# Mutational analysis of a nanobody designed against glycine cleavage system protein H

The target was glycine cleavage system protein H from *Victivallis vadensis*.

Target sequence: MKLYCKEHLWLERRGNDWLLGLTDYAIAMLGEIIWLEFSNSLDCEQGTAIVTLESSKIAWEIVSPVTAEVIEWNPRLQDDPGLLNRSPEQQGWFCRLRNVQPDPSVWMPCEAYLNYTEGL

Starting nanobody, numbered sequentially rather than by an antibody scheme: QVQLQESGGGLVQAGGSLRLSCAASGTTLSKNITGWYRQAPGKEREFVATISSNDRTRYADSVKGRFTISRDNAKNTVYLQMNSLKPEDTAVYYCAVNLSSGDFGQYWGQGTQVTVSS

Structure prediction before any mutation:
């Protein structure tokens, strides 16, 4: 099950955990990612910064869309920021989360997200 | 409306110092990542320094150890302290803020000229 929010983040269920990352749409808007840094915290609180990204043009800060326990930060992405451009919705996940309860008023299925982005 | 105003540029001899300021209105700089970028004549704009909402700083290798970015939250202003200036630092310096809203708003100031003479 994969869910999307208006801030262009996705959640994908993996057993009892969820992967968190950026959508294809977000990466297209940001351009080539040349550097990133995780907070590397053991948890995240909604609205607090978890990833800092730098594209060739400007830096961007990603805030957590949820409050959750962080089980793992993606080591492949730490070593290769360009993975975000090549595979944002597959291999380019930021972190694996536990105790996520997606609010259905915020999180939408793929078709609803595609319709949302088409209206932008 | 987000507006950024740079100031503090000018002419300085090599080895000298300048402090740039970026005052913001229409957004709170402490809640967003803010950065300094520069563009020399005939070159593409390049990254200089950033300060995150968590006060983490990052610098281009060419300025590390010489430049310091900082923020005064009470004044909603970001600074760039530039020491040991070189002729290669000559450029228009821009500040930029990237809002965390879903529109990916990127806002730039008009720039301030820094000229370093030998």
């Amino acid at each position: 099950m994969k869910l999307y929010c208006k801030e262009h983040l996705w959640l994908e269920r993996r057993g009892n955990d969820w992967l968190l990352g950026l959508t294809d749409y977000a990466i297209a808007m940001l351009g080539e990612i040349i550097w990133l840094e995780f907070s590397n915290s053991l948890d995240c609180e909604q609205g607090t910064a978890i990833v800092t990204l730098e594209s060739s043009k400007i830096a961007w800060e990603i805030v957590s869309p949820v409050t959750a326990e962080v089980i793992e930060w993606n080591p492949r992405l730490q070593d290769d920021p360009g993975l975000l451009n090549r595979s944002p919705e597959q291999q380019g996940w930021f972190c694996r989360l536990r105790n996520v309860q997606p609010d259905p008023s915020v999180w939408m299925p793929c078709e609803a997200y595609l319709n949302y982005t088409e209206g932008l | 409306q987000v507006q950024l105003q740079e100031s503090g540029g000018g002419l300085v001899q090599a080895g000298g110092s300048l402090r740039l300021s970026c005052a913001a209105s229409g957004t709170t700089l402490s809640k967003n990542i803010t950065g300094w970028y520069r563009q020399a004549p005939g070159k593409e704009r390049e990254f200089v320094a950033t300060i995150s909402s968590n006060d983490r700083t990052r610098y281009a290798d060419s300025v590390k150890g010489r430049f310091t970015i900082s923020r005064d939250n009470a004044k909603n202003t970001v600074y760039l302290q530039m020491n040991s200036l070189k002729p290669e630092d000559t450029a228009v310096y821009y500040c930029a803020v990237n809002l965390s809203s879903g529109d990916f708003g990127q806002y730039w100031g008009q720039g301030t000229q820094v000229t370093v003479s030998s």

All structures and binding effects described here, however plausible, were computed rather than measured.

## 1. Ser53Tyr

Ser53, in the nanobody's CDR2, hydrogen-bonded to target Glu61 through both its backbone and its side chain. Mutation to tyrosine was predicted to be deleterious, and the starting design remained the baseline. The variant could not be placed reliably on the target, perhaps because the ring was too large to preserve this close pairing.

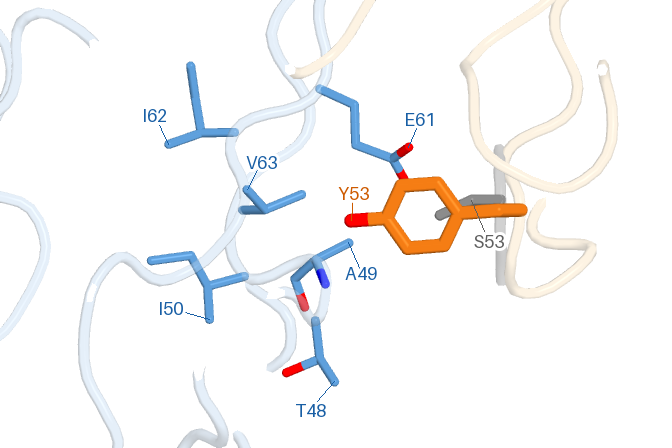
Ser53Tyr laid onto the earlier design's pose near target Ala49, Glu61 and Val63, with the old side chain gray, the new one orange and target residues blue. Here and below, any dashes link polar atoms that lie close in one sampled model; the discussion ignores those that don't recur across predictions.

## 2. Gln106Met

Gln106 of CDR3 rested against target Ile58. The methionine variant was predicted to bind better and became the baseline. Met106 kept the contact, and its nonpolar side chain probably suited isoleucine better than an amide did. Elsewhere, nanobody Thr50 gained packing and a hydrogen bond with target Glu54, and nanobody Arg56 met target Glu37. Nanobody Asn98 and Trp108 lost their packing against Ile58, and Gly102 its backbone hydrogen bond to target His8.

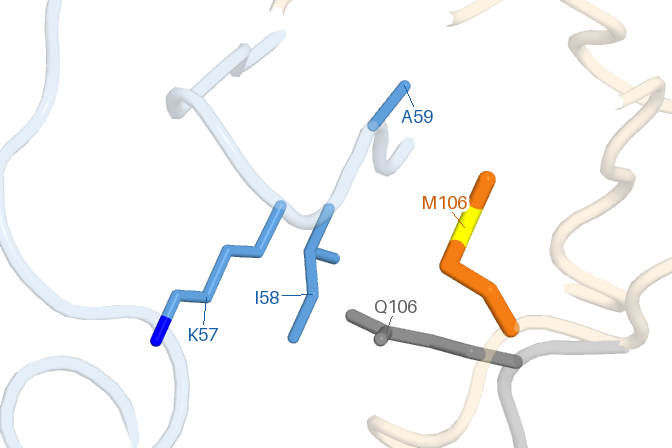
Gln106Met beside target Lys57, Ile58 and Ala59.

## 3. Arg58Met

In CDR2, Arg58 lay against target Trp35 and Glu54 and formed a salt bridge with the latter. With methionine here, the nanobody was predicted to bind more weakly, and the mutation was dropped. No dependable binding geometry emerged. Methionine is long but uncharged, so loss of the salt bridge was a likely cause.

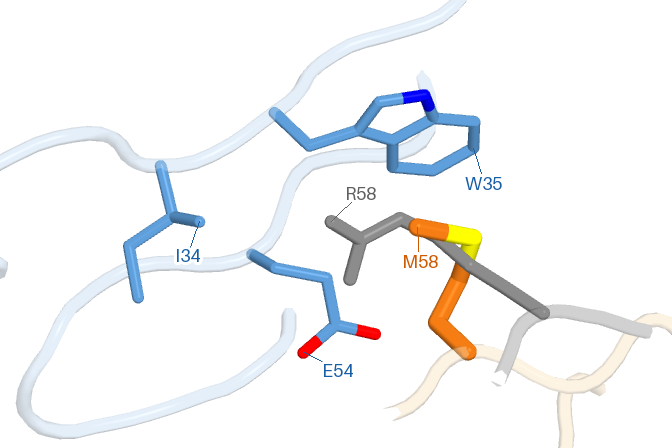
Arg58Met with target Ile34, Trp35 and Glu54.

## 4. Asn98Ser

Asn98 of CDR3 contacted target Ala59 and hydrogen-bonded to its backbone. Serine was predicted to be strongly beneficial, and it joined Met106 in the baseline. Ser98 kept the hydrogen bond and packed against target Ile58 and Trp60. Nanobody Ala96 and Trp108 now also met Ile58, and Met106 reached Trp60, while the contacts that Thr50 and Arg56 had gained in variant 2 disappeared. The shorter side chain may have let the surrounding nanobody surface settle closer to these hydrophobic residues.

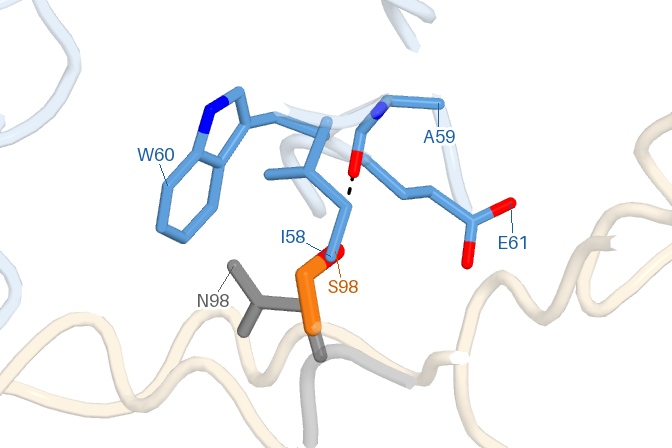
Asn98Ser alongside target Ile58, Ala59, Trp60 and Glu61.

## 5. Arg58Ile

In the new baseline, nanobody Arg58 still leaned on target Trp35 and paired with target Glu54. The isoleucine variant was predicted to bind far worse and was discarded. Its position on the target was uncertain. Together with the methionine result, this suggested that hydrophobic bulk could not replace arginine's charge and reach.

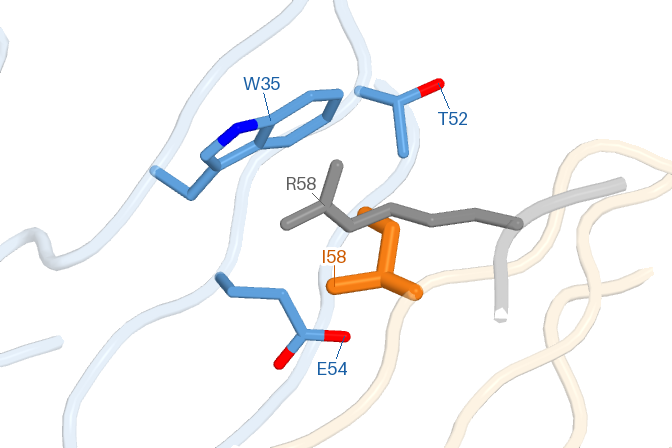
Arg58Ile near target Trp35, Thr52 and Glu54.

## 6. Gly102Arg

The backbone of CDR3 Gly102 hydrogen-bonded to target His8 in this baseline. Introducing arginine was predicted to be neutral, so glycine stayed. Arg102 preserved that bond, packed against target Lys6 and Glu7, and formed a salt bridge with Glu7. Nanobody Ile33 and Ser100 also gained hydrogen bonds to target Glu61. Repulsion from the nearby positive charge of Lys6 may have offset these additions.

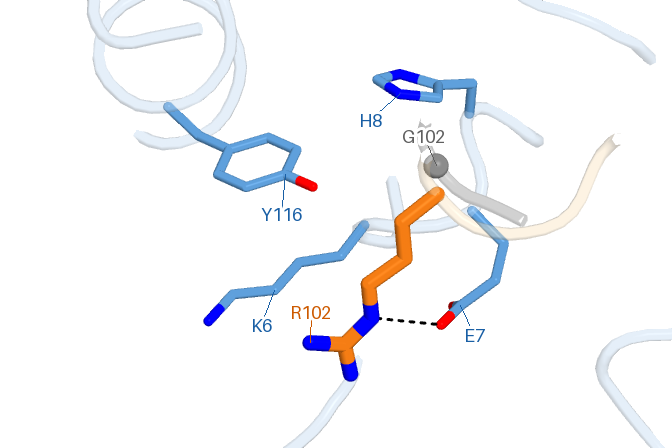
Gly102Arg with target Lys6, Glu7 and His8.

## 7. Ser98Gly

Nanobody Ser98 sat against target Ile58 and Trp60 and hydrogen-bonded to the Ala59 backbone. Removing its side chain was predicted to weaken binding, and serine was retained. Gly98 only grazed these residues, although nanobody Ser100 gained a hydrogen bond to the target Glu61 backbone and Phe104 reached target Ile62. Small size alone thus seemed insufficient: serine probably balanced compactness with the ability to hydrogen-bond.

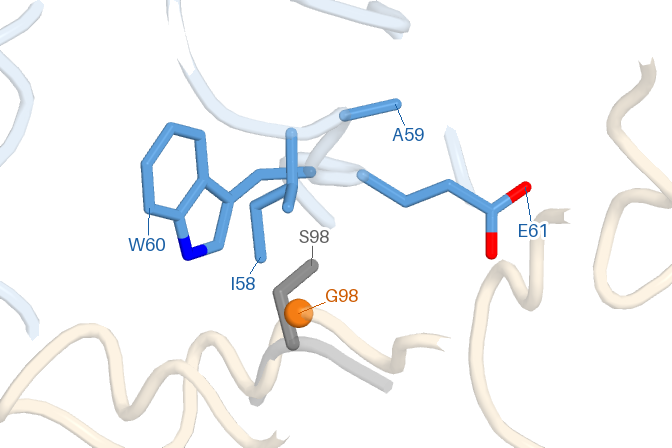
Ser98Gly beside target Ile58, Ala59 and Trp60.

## 8. Ser53Lys

Lysine replaced nanobody Ser53, the hydrogen-bonding partner of target Glu61. The mutation was predicted to be severely deleterious and was not kept. No trustworthy model of the complex resulted. Although lysine complements glutamate in charge, it was probably too long for a site where the nanobody backbone itself bonded to the target.

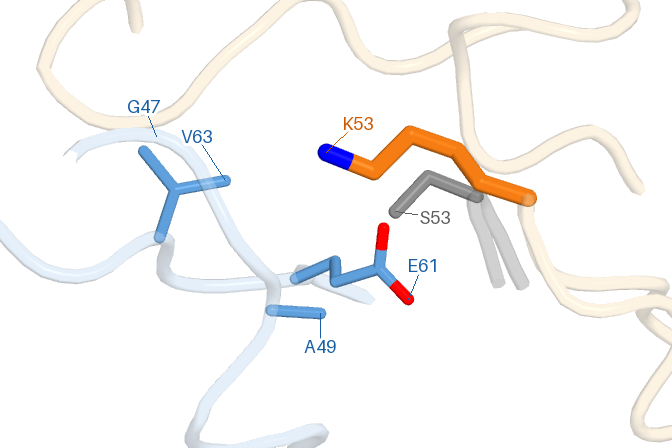
Ser53Lys near target Ala49, Glu61 and Val63.

## 9. Arg56Leu

Arg56 of CDR2 made only glancing contact with target Glu37 and Phe38. Predicted binding was essentially unchanged with leucine, and the baseline stood. Leu56 had no persistent contact with the target. Unlike Arg58, this arginine appeared to contribute little, despite lying near a glutamate.

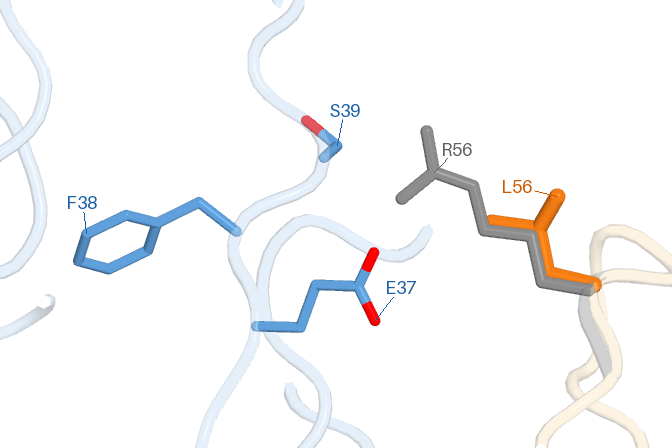
Arg56Leu with target Glu37, Phe38 and Ser39.

## 10. Ile33Met

In CDR1, Ile33 packed along the target strand at Ala59, Trp60 and Glu61. The methionine variant was predicted to bind worse and was set aside. Met33 kept those partners and added target Thr52, so the contacts did not explain the result. The more rigid, branched isoleucine may have lost less freedom on binding.

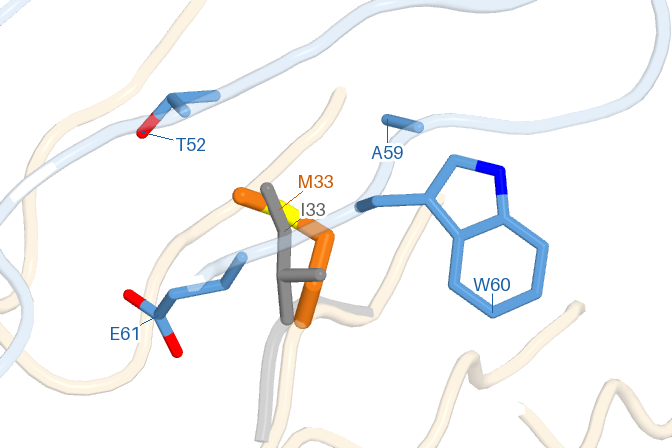
Ile33Met beside target Thr52, Ala59, Trp60 and Glu61.

## 11. Asn54Ser

Asn54 of CDR2 lightly brushed target Ala49 and Glu61. Serine was predicted to make no appreciable difference and was not adopted. Ser54 retained only a marginal contact with Glu61, consistent with a peripheral position that mattered much less than its neighbor Ser53.

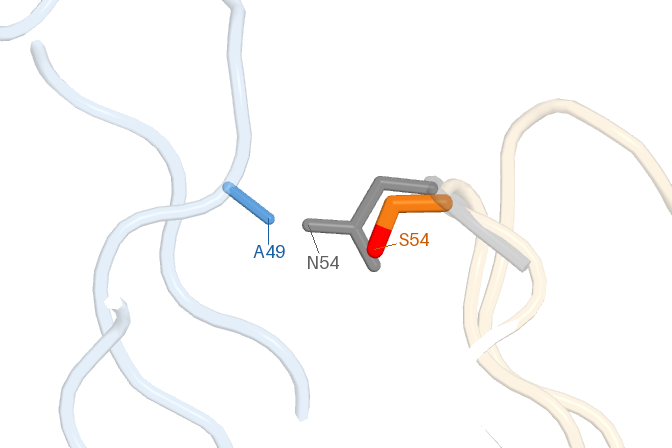
Asn54Ser near target Ala49.

## 12. Thr50Pro

CDR2 Thr50 was only just in contact with target Ala59. The proline variant was predicted to bind about as well as the baseline, which was retained. Pro50 skimmed target Glu54 and Ala59, while nanobody framework residue Phe47 gained packing against target Ser55, Ile58 and Ala59. Any benefit may have been cancelled by proline's constraint on the backbone.

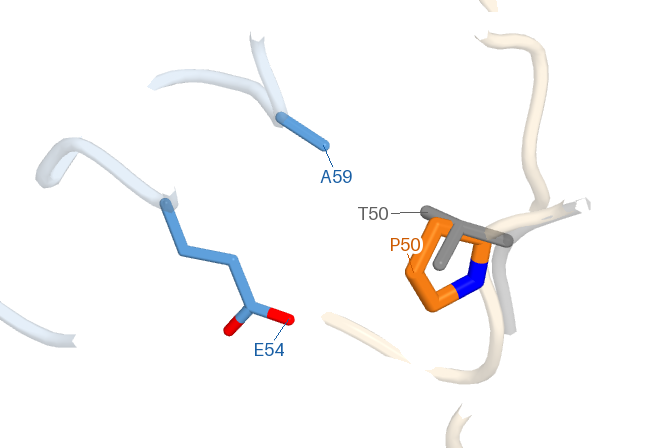
Thr50Pro with target Glu54 and Ala59.

## 13. Ser53Tyr

The mutation of variant 1 recurred on the Asn98Ser/Gln106Met baseline, where nanobody Ser53 still hydrogen-bonded to target Glu61. This time the variant was predicted to bind much more weakly, and serine again stayed. As before, no reliable placement was found. The tyrosine and lysine results together pointed to a site with little room for large side chains.

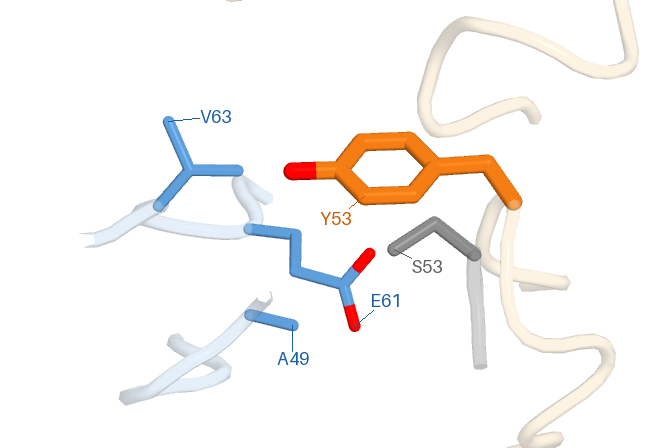
Ser53Tyr beside target Ala49, Glu61 and Val63.

## 14. Phe104Leu

Phe104 of CDR3 nestled among target His8, Trp60 and the helical residues Ala26, Met29 and Leu30. Leucine was predicted to be deleterious and was not carried forward. Leu104 kept most of these partners but exchanged Leu30 for target Tyr25, while nanobody Met106 picked up Leu30. The larger, flat phenyl ring probably filled this patch better and suited its aromatic residues.

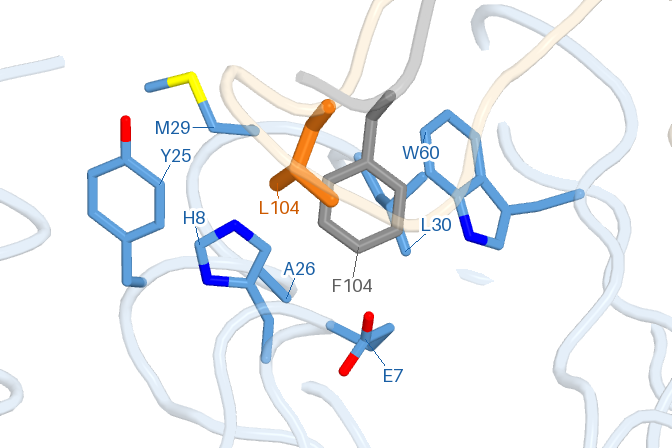
Phe104Leu among target His8, Tyr25, Ala26, Met29, Leu30 and Trp60.

## 15. Lys31Arg

Lys31 of CDR1 scarcely reached target Glu61. The exchange for arginine was predicted to be neutral, leaving the baseline as it was. Arg31 engaged Glu61 no more closely, and swapping one positive side chain for another at the rim presumably altered little.

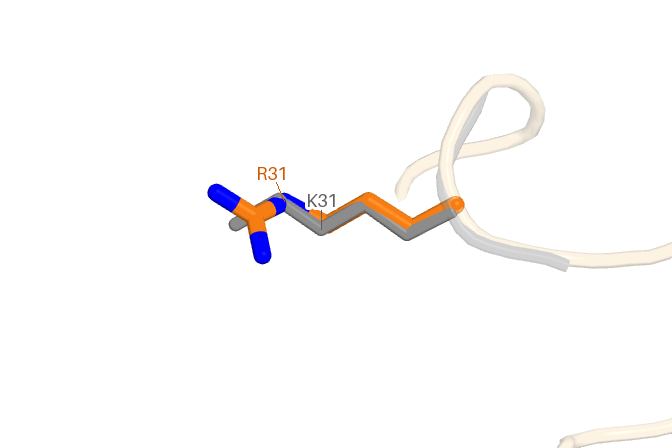
Lys31Arg, with no target residue close enough to be drawn.

## 16. Asn32Lys

Asn32, also in CDR1, had only a faint contact with target Glu61. With lysine, the nanobody was predicted to bind far worse, so asparagine was kept. Lys32 remained marginal to Glu61, and nanobody Arg56 regained contact with target Glu37. However, nanobody Tyr37 and Ala96 both lost their packing against target Ile58, and Tyr37 lost its hydrogen bond to the target Ala59 backbone. The effect therefore seemed indirect, possibly reflecting a role for Asn32 in shaping the binding loops.

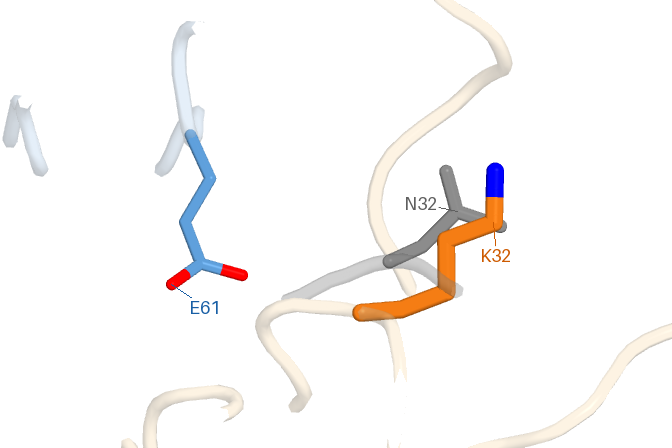
Asn32Lys near target Glu61.

## 17. Ser52Leu

Ser52 of CDR2 lay at the edge of contact with target Glu61. Leucine was predicted to be highly deleterious and was rejected. The variant had no well-defined position on the target, leaving the cause uncertain. Its added bulk may have pushed the adjacent Ser53 away from Glu61.

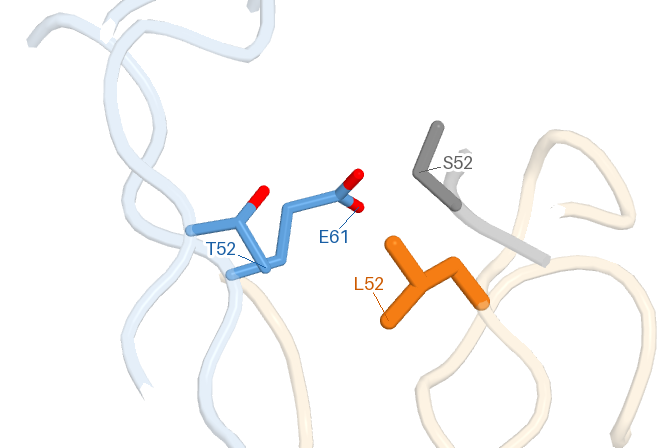
Ser52Leu with target Thr52 and Glu61.

## Overall design and target preferences

The best design was Asn98Ser/Gln106Met. It was predicted to bind far more tightly than the starting nanobody, with moderate confidence in the modelled interface.

Final sequence: QVQLQESGGGLVQAGGSLRLSCAASGTTLSKNITGWYRQAPGKEREFVATISSNDRTRYADSVKGRFTISRDNAKNTVYLQMNSLKPEDTAVYYCAVSLSSGDFGMYWGQGTQVTVSS

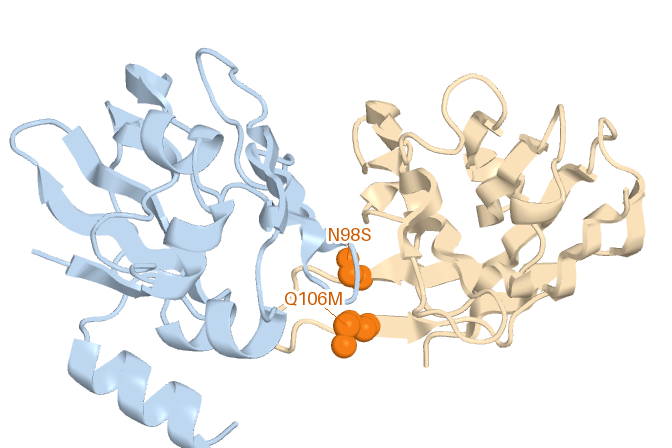
The final complex, with the target pale blue, the nanobody pale orange and the side chains that differ from the start as orange spheres.

The predictions favored close, largely hydrophobic packing along target Lys57 to Glu61, secured by hydrogen bonds to the Ala59 backbone. On the nanobody, this meant a branched isoleucine at 33, a compact, hydrogen-bonding serine at 98 and a nonpolar methionine at 106. Nanobody Tyr37, Ala96 and Trp108 also surrounded target Ile58, and Phe47 lay against target Glu54, although none of these nanobody residues was mutated.

Around this core, the models preferred aromatic Phe104 for the patch between target His8, Trp60 and the helix, positively charged Arg58 for target Glu54 and Trp35, and small, polar Ser53 for target Glu61. They disfavored large residues at nanobody positions 52 and 53, hydrophobic replacements at 58, lysine at 32, methionine at 33, glycine at 98 and leucine at 104. The mutations tried at 31, 50, 54, 56 and 102 were tolerated but brought no predicted gain, even where they added contacts.